# Substitutions in a minibinder against protein adenylyltransferase

The target is protein adenylyltransferase: MSRTENFDAKKKPRIRISKRKIAEFCKRNHIQRLAFFGSVLRDDFTPDSDIDILVEFDPVYVPSLFSLVRMEEELSSVFNGHKVDLRTPLDLSRYFRDDVLATAEELYVEN

The starting binder is: MELETFLKEGLKAPKKGRELYLKHIKRALRQHKRDTKKYVKHHNISKSLVKAFQEEIKEMKEQIKEYEKKAN

Modelled complex:
Amino acid sequence: MSRTENFDAKKKPRIRISKRKIAEFCKRNHIQRLAFFGSVLRDDFTPDSDIDILVEFDPVYVPSLFSLVRMEEELSSVFNGHKVDLRTPLDLSRYFRDDVLATAEELYVEN
Amino acid sequence: MELETFLKEGLKAPKKGRELYLKHIKRALRQHKRDTKKYVKHHNISKSLVKAFQEEIKEMKEQIKEYEKKAN
């Protein structure tokens, strides 16, 4: 018997998440889109791994760098203490960006 | 948002707000350098792609200098 296609681990992050907590966090912080990328979506994810998060803010909103650090700390708490590395599209080389954007697993998208 | 567009928006900001845009661009530059180093180490990539990464970083440095000049 062939394996079922629902078995595909790449479609499920390797941690439990509260969609409600994530939505509240994003609304509070002027975030349009929040997504996992990197090792949290792969088999090489461990309890010691950082969690890579792609964040896209409302177009006119520019957070302070202190706010970004605070957001990483709050998300770390939501994600069982994993160190969170928040990345904006500006932070990504144009040579990586399209691949990251195409493979990211969305946590939140503003309606 | 592309870096050039982001810098143009920064120049429209009041004088105090311009420093925040500069801080973000400098953060982005650090992240580009970090990612380029990791990518080069984990991929057997061509010399032309390495050069392209380095040119992107050079362009960002030039844009930062231009922004600092205009934002004063």

All structures and binding effects here are computed predictions that still need testing in the lab.

## L20W/Y21W

Binder Leu20 and Tyr21, in helix 2, rest against target Val62, and Leu20 also meets target Pro63. Does L20W/Y21W give better predicted affinity than the start?

No, predicted affinity is far poorer, and the mutant finds no reliable position on the target. Neighboring tryptophans may be too bulky here, though either could be responsible.

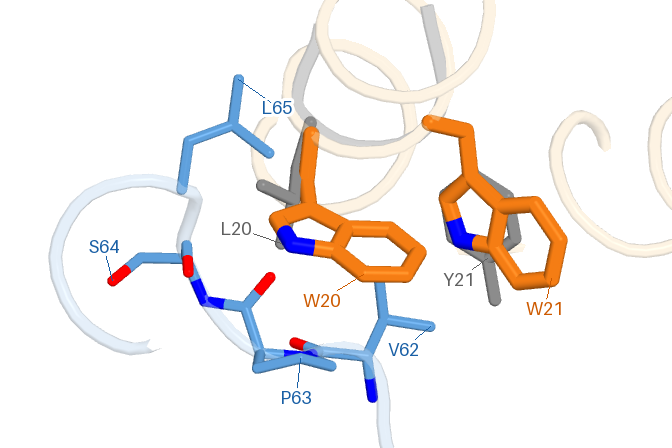
L20W/Y21W overlaid on the earlier pose near target Val62 and Pro63, with old side chains gray, new ones orange and target residues blue. Each close-up shows one of several predicted models, with close polar atoms joined by dashes; the discussion ignores those that don't recur across predictions.

## R27W

In helix 2, binder Arg27 touches target Leu68, hydrogen-bonds to the Leu86 backbone and forms a salt bridge with Asp91. What is the call on R27W: keep, cut or indifferent?

Cut, since predicted binding worsens. The binder's placement becomes uncertain, plausibly because a neutral ring cannot replace arginine's charge pairing.

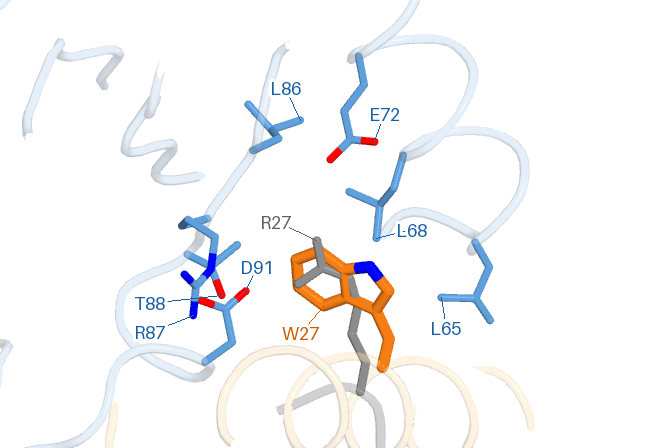
R27W beside target Leu68, Leu86 and Asp91.

## F6H/L49I

Binder Phe6, in helix 1, lies against target Val62 and Leu90, while binder Leu49, in helix 3, meets target Tyr95. Does F6H/L49I damage modelled binding?

It does, severely, and no convincing complex emerges. Polar histidine may suit those greasy neighbors poorly, but isoleucine's different branching could also contribute.

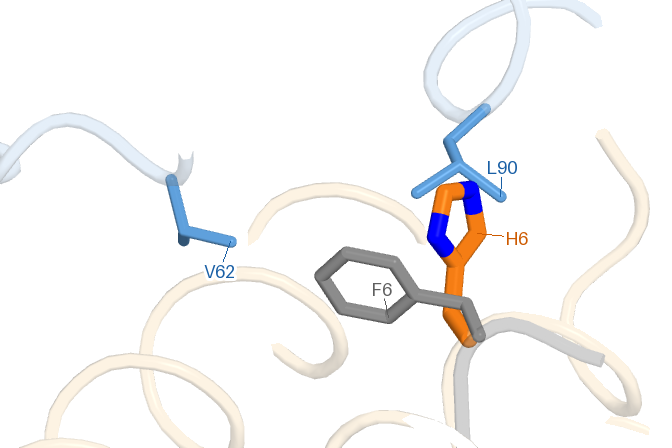
F6H overlaid on the earlier pose, with target Val62 and Leu90.

## F6L

Here binder Phe6, the ring against target Val62 and Leu90, changes alone. Can we order F6L without expecting to lose binding?

Yes, binding is predicted to improve greatly, and this mutant becomes the current lead. The binder shifts: its Leu6 now meets target Leu65, and its Met1 settles against target Ser64, Leu65 and Leu68. Binder Leu3 leaves target Leu90, and binder Leu20 leaves target Val62 and Pro63. A smaller side chain that remains hydrophobic seems to permit a better seating around target Leu65.

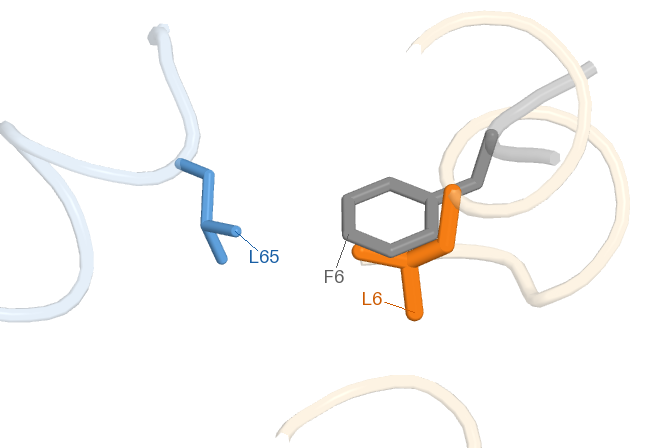
F6L beside target Leu65, with the old binder overlaid on the new pose.

## E56H

Binder Glu56, in helix 3, lies against target Ser93 and Tyr95, hydrogen-bonds to Ser93 and the Arg94 backbone, and pairs with Arg94's charge. Does E56H give better predicted affinity than the current lead?

No, computed affinity is far poorer, with no dependable bound arrangement. Histidine is mostly neutral and differently shaped, so it probably cannot sustain the carboxylate's network.

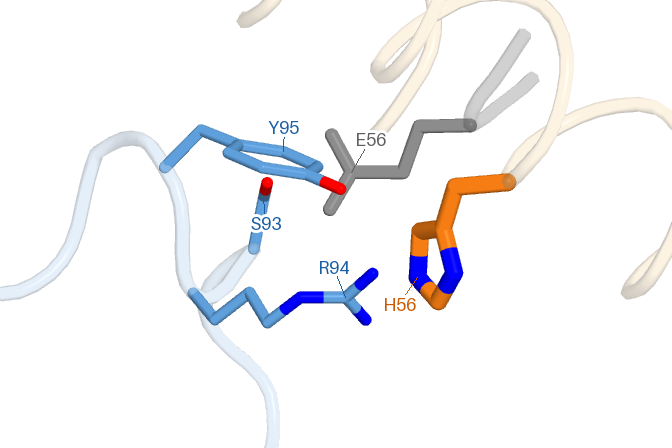
E56H beside target Ser93, Arg94 and Tyr95.

## T36Y/A52E

Binder Thr36, in helix 2, only grazes target Phe96, and binder Ala52, in helix 3, sits against target Tyr95. Is T36Y/A52E one to keep, cut or shrug at?

Cut, as modelled binding worsens despite new contacts. Binder Tyr36 and His32 reach target Tyr95, and binder Glu52 forms a salt bridge with target Arg94. However, the small alanine's packing is gone, and binder Tyr39 loses its hydrogen bond to target Asp99. The larger side chains may disturb an already snug fit.

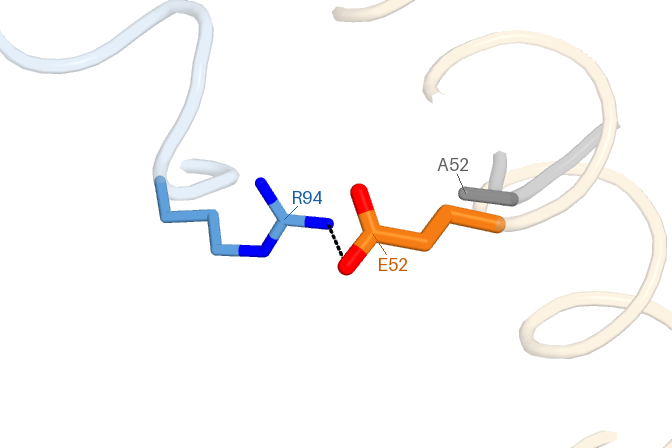
A52E beside target Arg94, with the old binder overlaid on the new pose.

## K38D/Y39I

In helix 2, binder Lys38 sits near target Arg42, another positive charge. Binder Tyr39 touches target Phe96 and hydrogen-bonds to Asp99. Does K38D/Y39I harm predicted binding?

It doesn't: predicted binding is stable, and the current lead stays. Binder Asp38 gains a salt bridge with target Arg42, while binder Ile39 keeps target Phe96 but loses Asp99. Binder Phe53 also slips off target Phe96. The gain and losses may cancel.

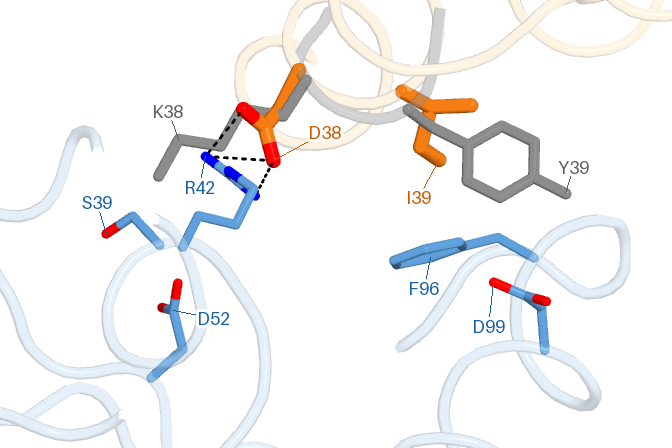
K38D/Y39I with target Arg42, Phe96 and Asp99.

## E56W

Binder Glu56 grips the target loop from Ser93 to Tyr95 through hydrogen bonds and charge. Can we order E56W and expect binding to survive?

No, predicted binding drops sharply, and the binder has no well-defined placement. A large aromatic surface apparently cannot stand in for those polar interactions.

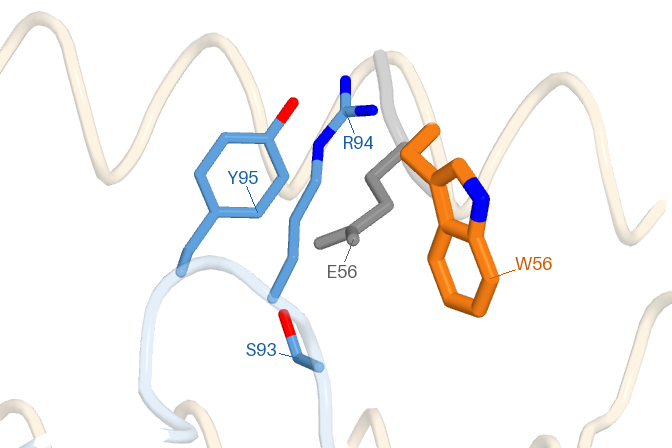
E56W beside target Ser93, Arg94 and Tyr95.

## M1L/L49E

The binder's N-terminal Met1 touches target Ser64, Leu65 and Leu68, and its backbone hydrogen-bonds to target Asp91. Binder Leu49 rests on target Tyr95. Does M1L/L49E raise computed affinity?

No, computed affinity is much poorer. Binder Leu1 retains only target Leu68 and Asp91, binder Glu49 makes no lasting contact, and binder Tyr39 moves from target Phe96 to Tyr95, losing its bond to Asp99. Lost hydrophobic packing is a likely cause, though the blame cannot be divided between the substitutions.

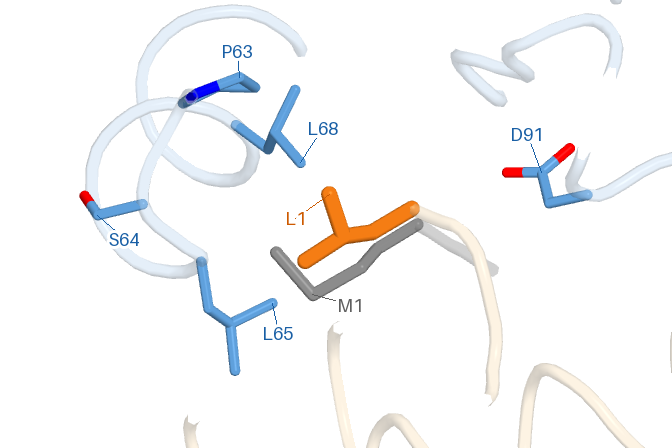
M1L with target Ser64, Leu65, Leu68 and Asp91.

## E2P/G17D

Binder Glu2, in the N-terminal loop, touches target Leu90 and hydrogen-bonds through its backbone to target Asp91. Binder Gly17, in helix 2, has no consistent partner. Should we keep E2P/G17D, cut it or call it even?

Keep it: predicted binding improves, making this the current lead. Binder Pro2 stays on target Leu90 without the hydrogen bond, and binder Asp17 reaches target Phe66. Proline may stiffen the terminus while aspartate adds contact surface, and either could explain the gain.

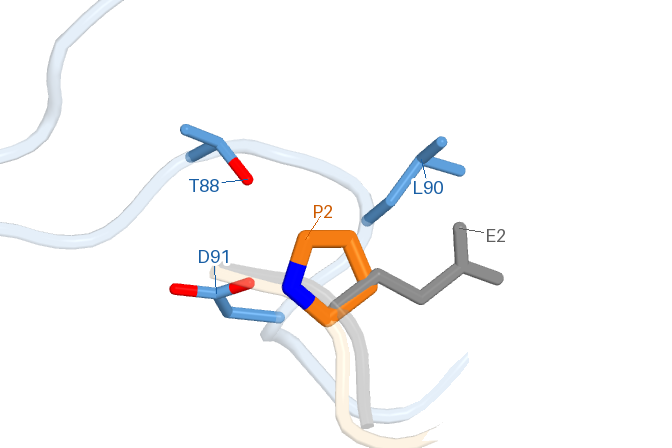
E2P near target Thr88, Leu90 and Asp91.

## K38D/F53I

Binder Lys38 still faces target Arg42, and binder Phe53, in helix 3, lies against target Tyr95 and Phe96. Does K38D/F53I damage modelled binding?

It doesn't. Modelled binding improves, and both substitutions join the current lead. Binder Asp38 forms a salt bridge with target Arg42 and binder Ile53 keeps the aromatic partners, although binder Arg27 loses a salt bridge to target Asp85. Turning repulsion into attraction is an appealing explanation, but K38D made no net difference alongside Y39I, so isoleucine's fit may matter too.

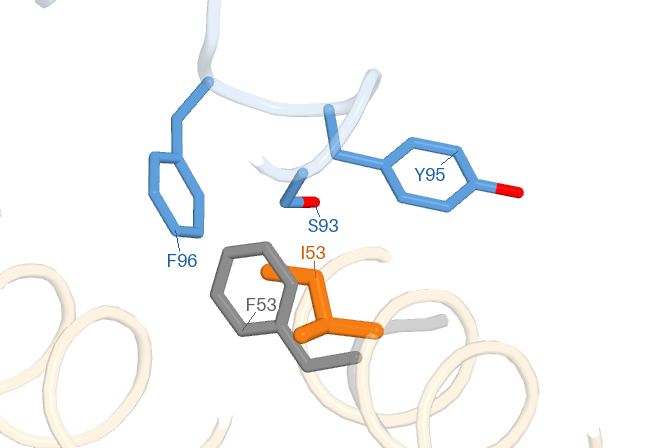
F53I beside target Ser93, Tyr95 and Phe96.

## H32Q/I53L

Binder His32, in helix 2, touches target Ser93, while binder Ile53 sits on target Tyr95 and Phe96. Is H32Q/I53L safe to order, as far as predicted binding goes?

Yes, binding is expected to hold steady, though the current lead is unchanged. Binder Gln32 and Leu53 keep the same partners, suggesting that both sites accept side chains of similar size and polarity.

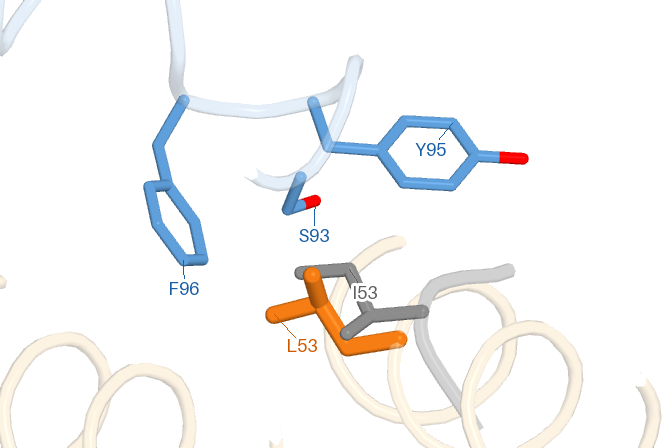
I53L beside target Ser93, Tyr95 and Phe96.

## H32R

Binder His32, against target Ser93, now becomes a longer, positive residue. Does H32R beat the current lead on predicted affinity?

No, predicted affinity is about equal, so histidine stays. Binder Arg32 still touches target Ser93 and adds a hydrogen bond to the Asp91 backbone, while binder Asp38 comes near the like-charged target Asp44. That repulsion, or the cost of ordering a flexible arginine, may offset the new bond.

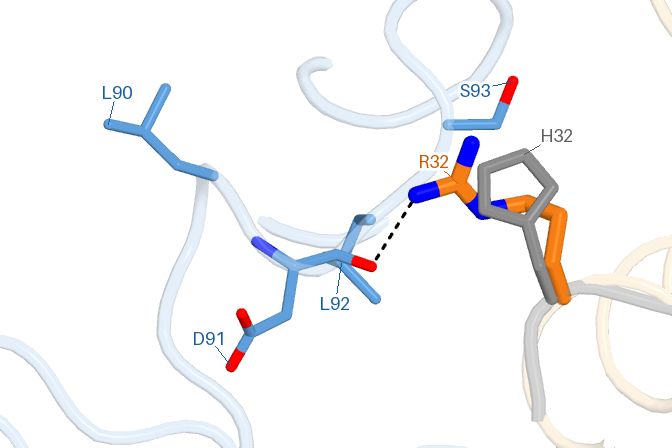
H32R along the target stretch from Leu90 to Ser93.

## Y21F/E56F

Binder Tyr21 now rests on target Leu65, and binder Glu56 maintains its polar links to target Ser93 and Arg94. Keep, cut or indifferent on Y21F/E56F?

Cut, because computed binding is far worse. Binder Phe21 preserves its contact, but binder Phe56 merely leans on target Arg94 and Tyr95, without hydrogen bonds or a salt bridge. Binder Ile53 also loses target Phe96. Given E56H and E56W, the missing glutamate is the likelier culprit.

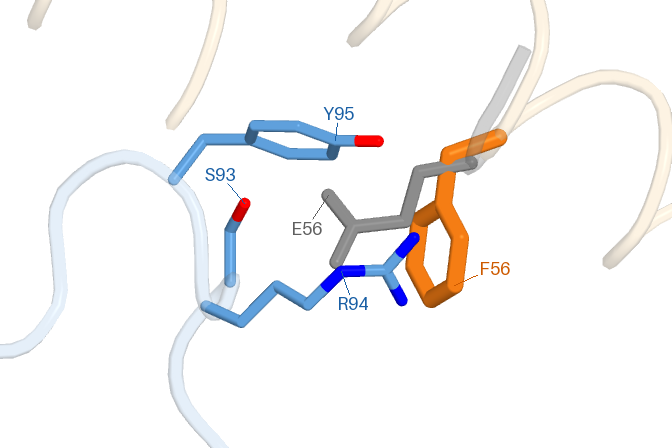
E56F beside target Ser93, Arg94 and Tyr95.

## D17Y/I53E

Binder Asp17 touches target Phe66, and binder Ile53 covers part of target Tyr95 and Phe96. Does D17Y/I53E hurt predicted binding?

It does: predicted binding suffers, and the mutant is dropped. Both new residues retain those partners, but binder Glu53 now hydrogen-bonds to target Ser93, while binder Glu56 loses its hydrogen bonds to target Ser93 and the Arg94 backbone. The new carboxylate may compete with the old one and sit poorly against aromatic rings, though D17Y could share the blame.

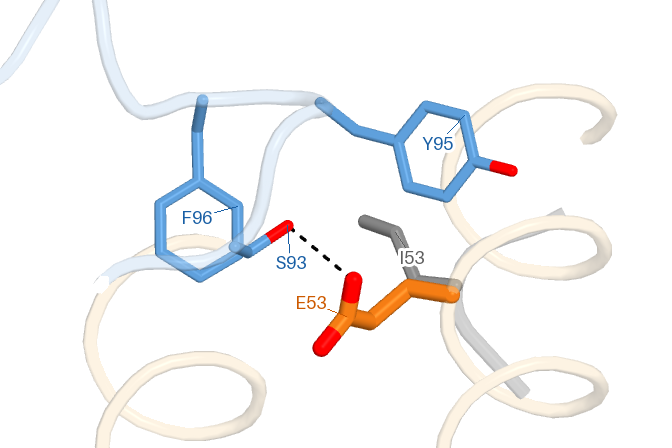
I53E beside target Ser93, Tyr95 and Phe96.

## L20K/D38E

Binder Leu20 now lies against target Leu65 and Phe66, and binder Asp38 pairs with target Arg42. Can we order L20K/D38E without expecting a loss?

Yes, modelled binding holds level, leaving the current lead in place. Binder Lys20 gives up target Leu65 but keeps Phe66, probably through its hydrocarbon stem. Binder Glu38 preserves the salt bridge, suggesting that charge matters more than length there.

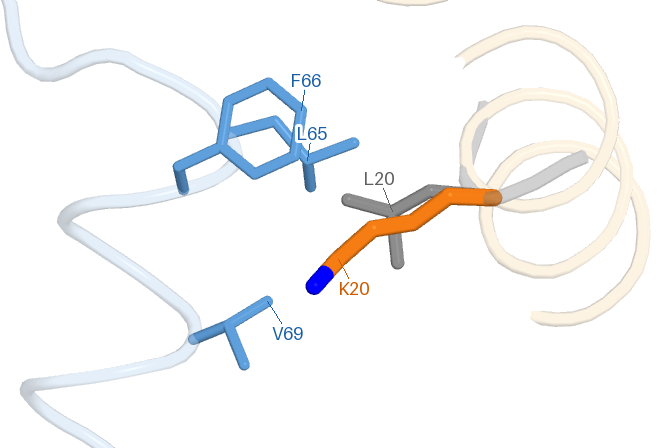
L20K near target Leu65, Phe66 and Val69.

## Q31R

Binder Gln31, in helix 2, rests against target Arg87. Does Q31R offer better predicted affinity than the current lead?

No, predicted affinity is about the same, and glutamine stays. Binder Arg31 gains a salt bridge with target Asp85 and a hydrogen bond to the Leu86 backbone, but brings positive charge beside target Arg87. Attraction and repulsion plausibly balance.

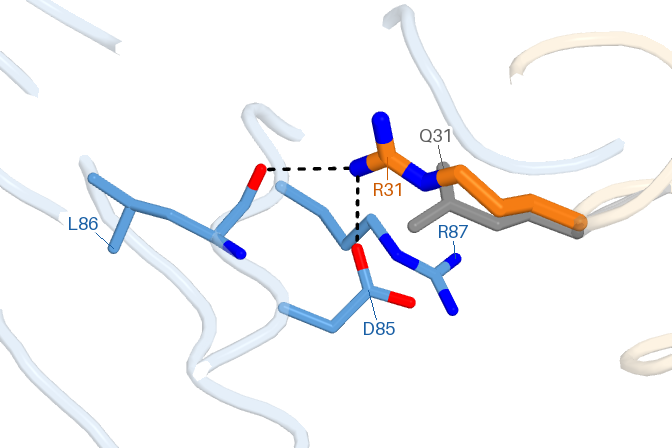
Q31R with target Asp85, Leu86 and Arg87.

## E2P/F6L/G17D/K38D/F53I

The best design overall combines these substitutions and is predicted to bind far better than the start, with a confidently modelled interface.

Its sequence is: MPLETLLKEGLKAPKKDRELYLKHIKRALRQHKRDTKDYVKHHNISKSLVKAIQEEIKEMKEQIKEYEKKAN

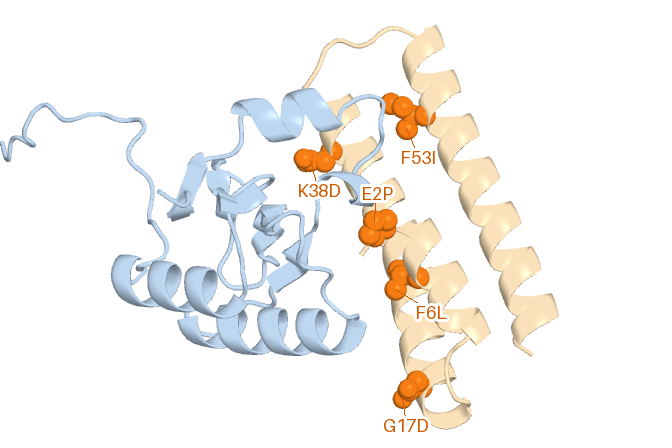
The whole final complex, with the target pale blue, the binder pale orange and the side chains of E2P/F6L/G17D/K38D/F53I as orange spheres.

## What this target wants from a binder

The predictions most clearly favor glutamate at binder position 56, where it engages target Ser93 and Arg94. Beside it, target Tyr95 and Phe96 are covered by the binder's nonpolar Leu49, Ala52 and Ile53, with leucine apparently acceptable at 53. Binder Tyr39 adds a ring against target Phe96 and a hydrogen bond to Asp99.

A second hydrophobic patch centers on target Leu65. Leucine is strongly favored over phenylalanine at binder position 6, and binder Met1, Leu20, Tyr21 and His24 gather around the same patch. Binder Pro2 and Asp17 are favored as a pair.

Along helix 2, the modelled interface matches charges: binder Arg27 meets target Glu72, binder Arg34 meets target Asp50, Asp52 and Asp85, and binder Asp35 meets target Arg87. Either acidic residue at binder position 38 can pair with target Arg42. Binder positions 31 and 32 tolerate other polar residues, but extra hydrogen bonds there bring no predicted gain.

The predictions argue against aromatic rings at binder position 56 and tryptophan at 27. With less certainty, because they come from paired substitutions, they also discourage acids at 49 or 53, histidine at 6, tryptophans at 20 and 21, and added bulk at 36 and 52.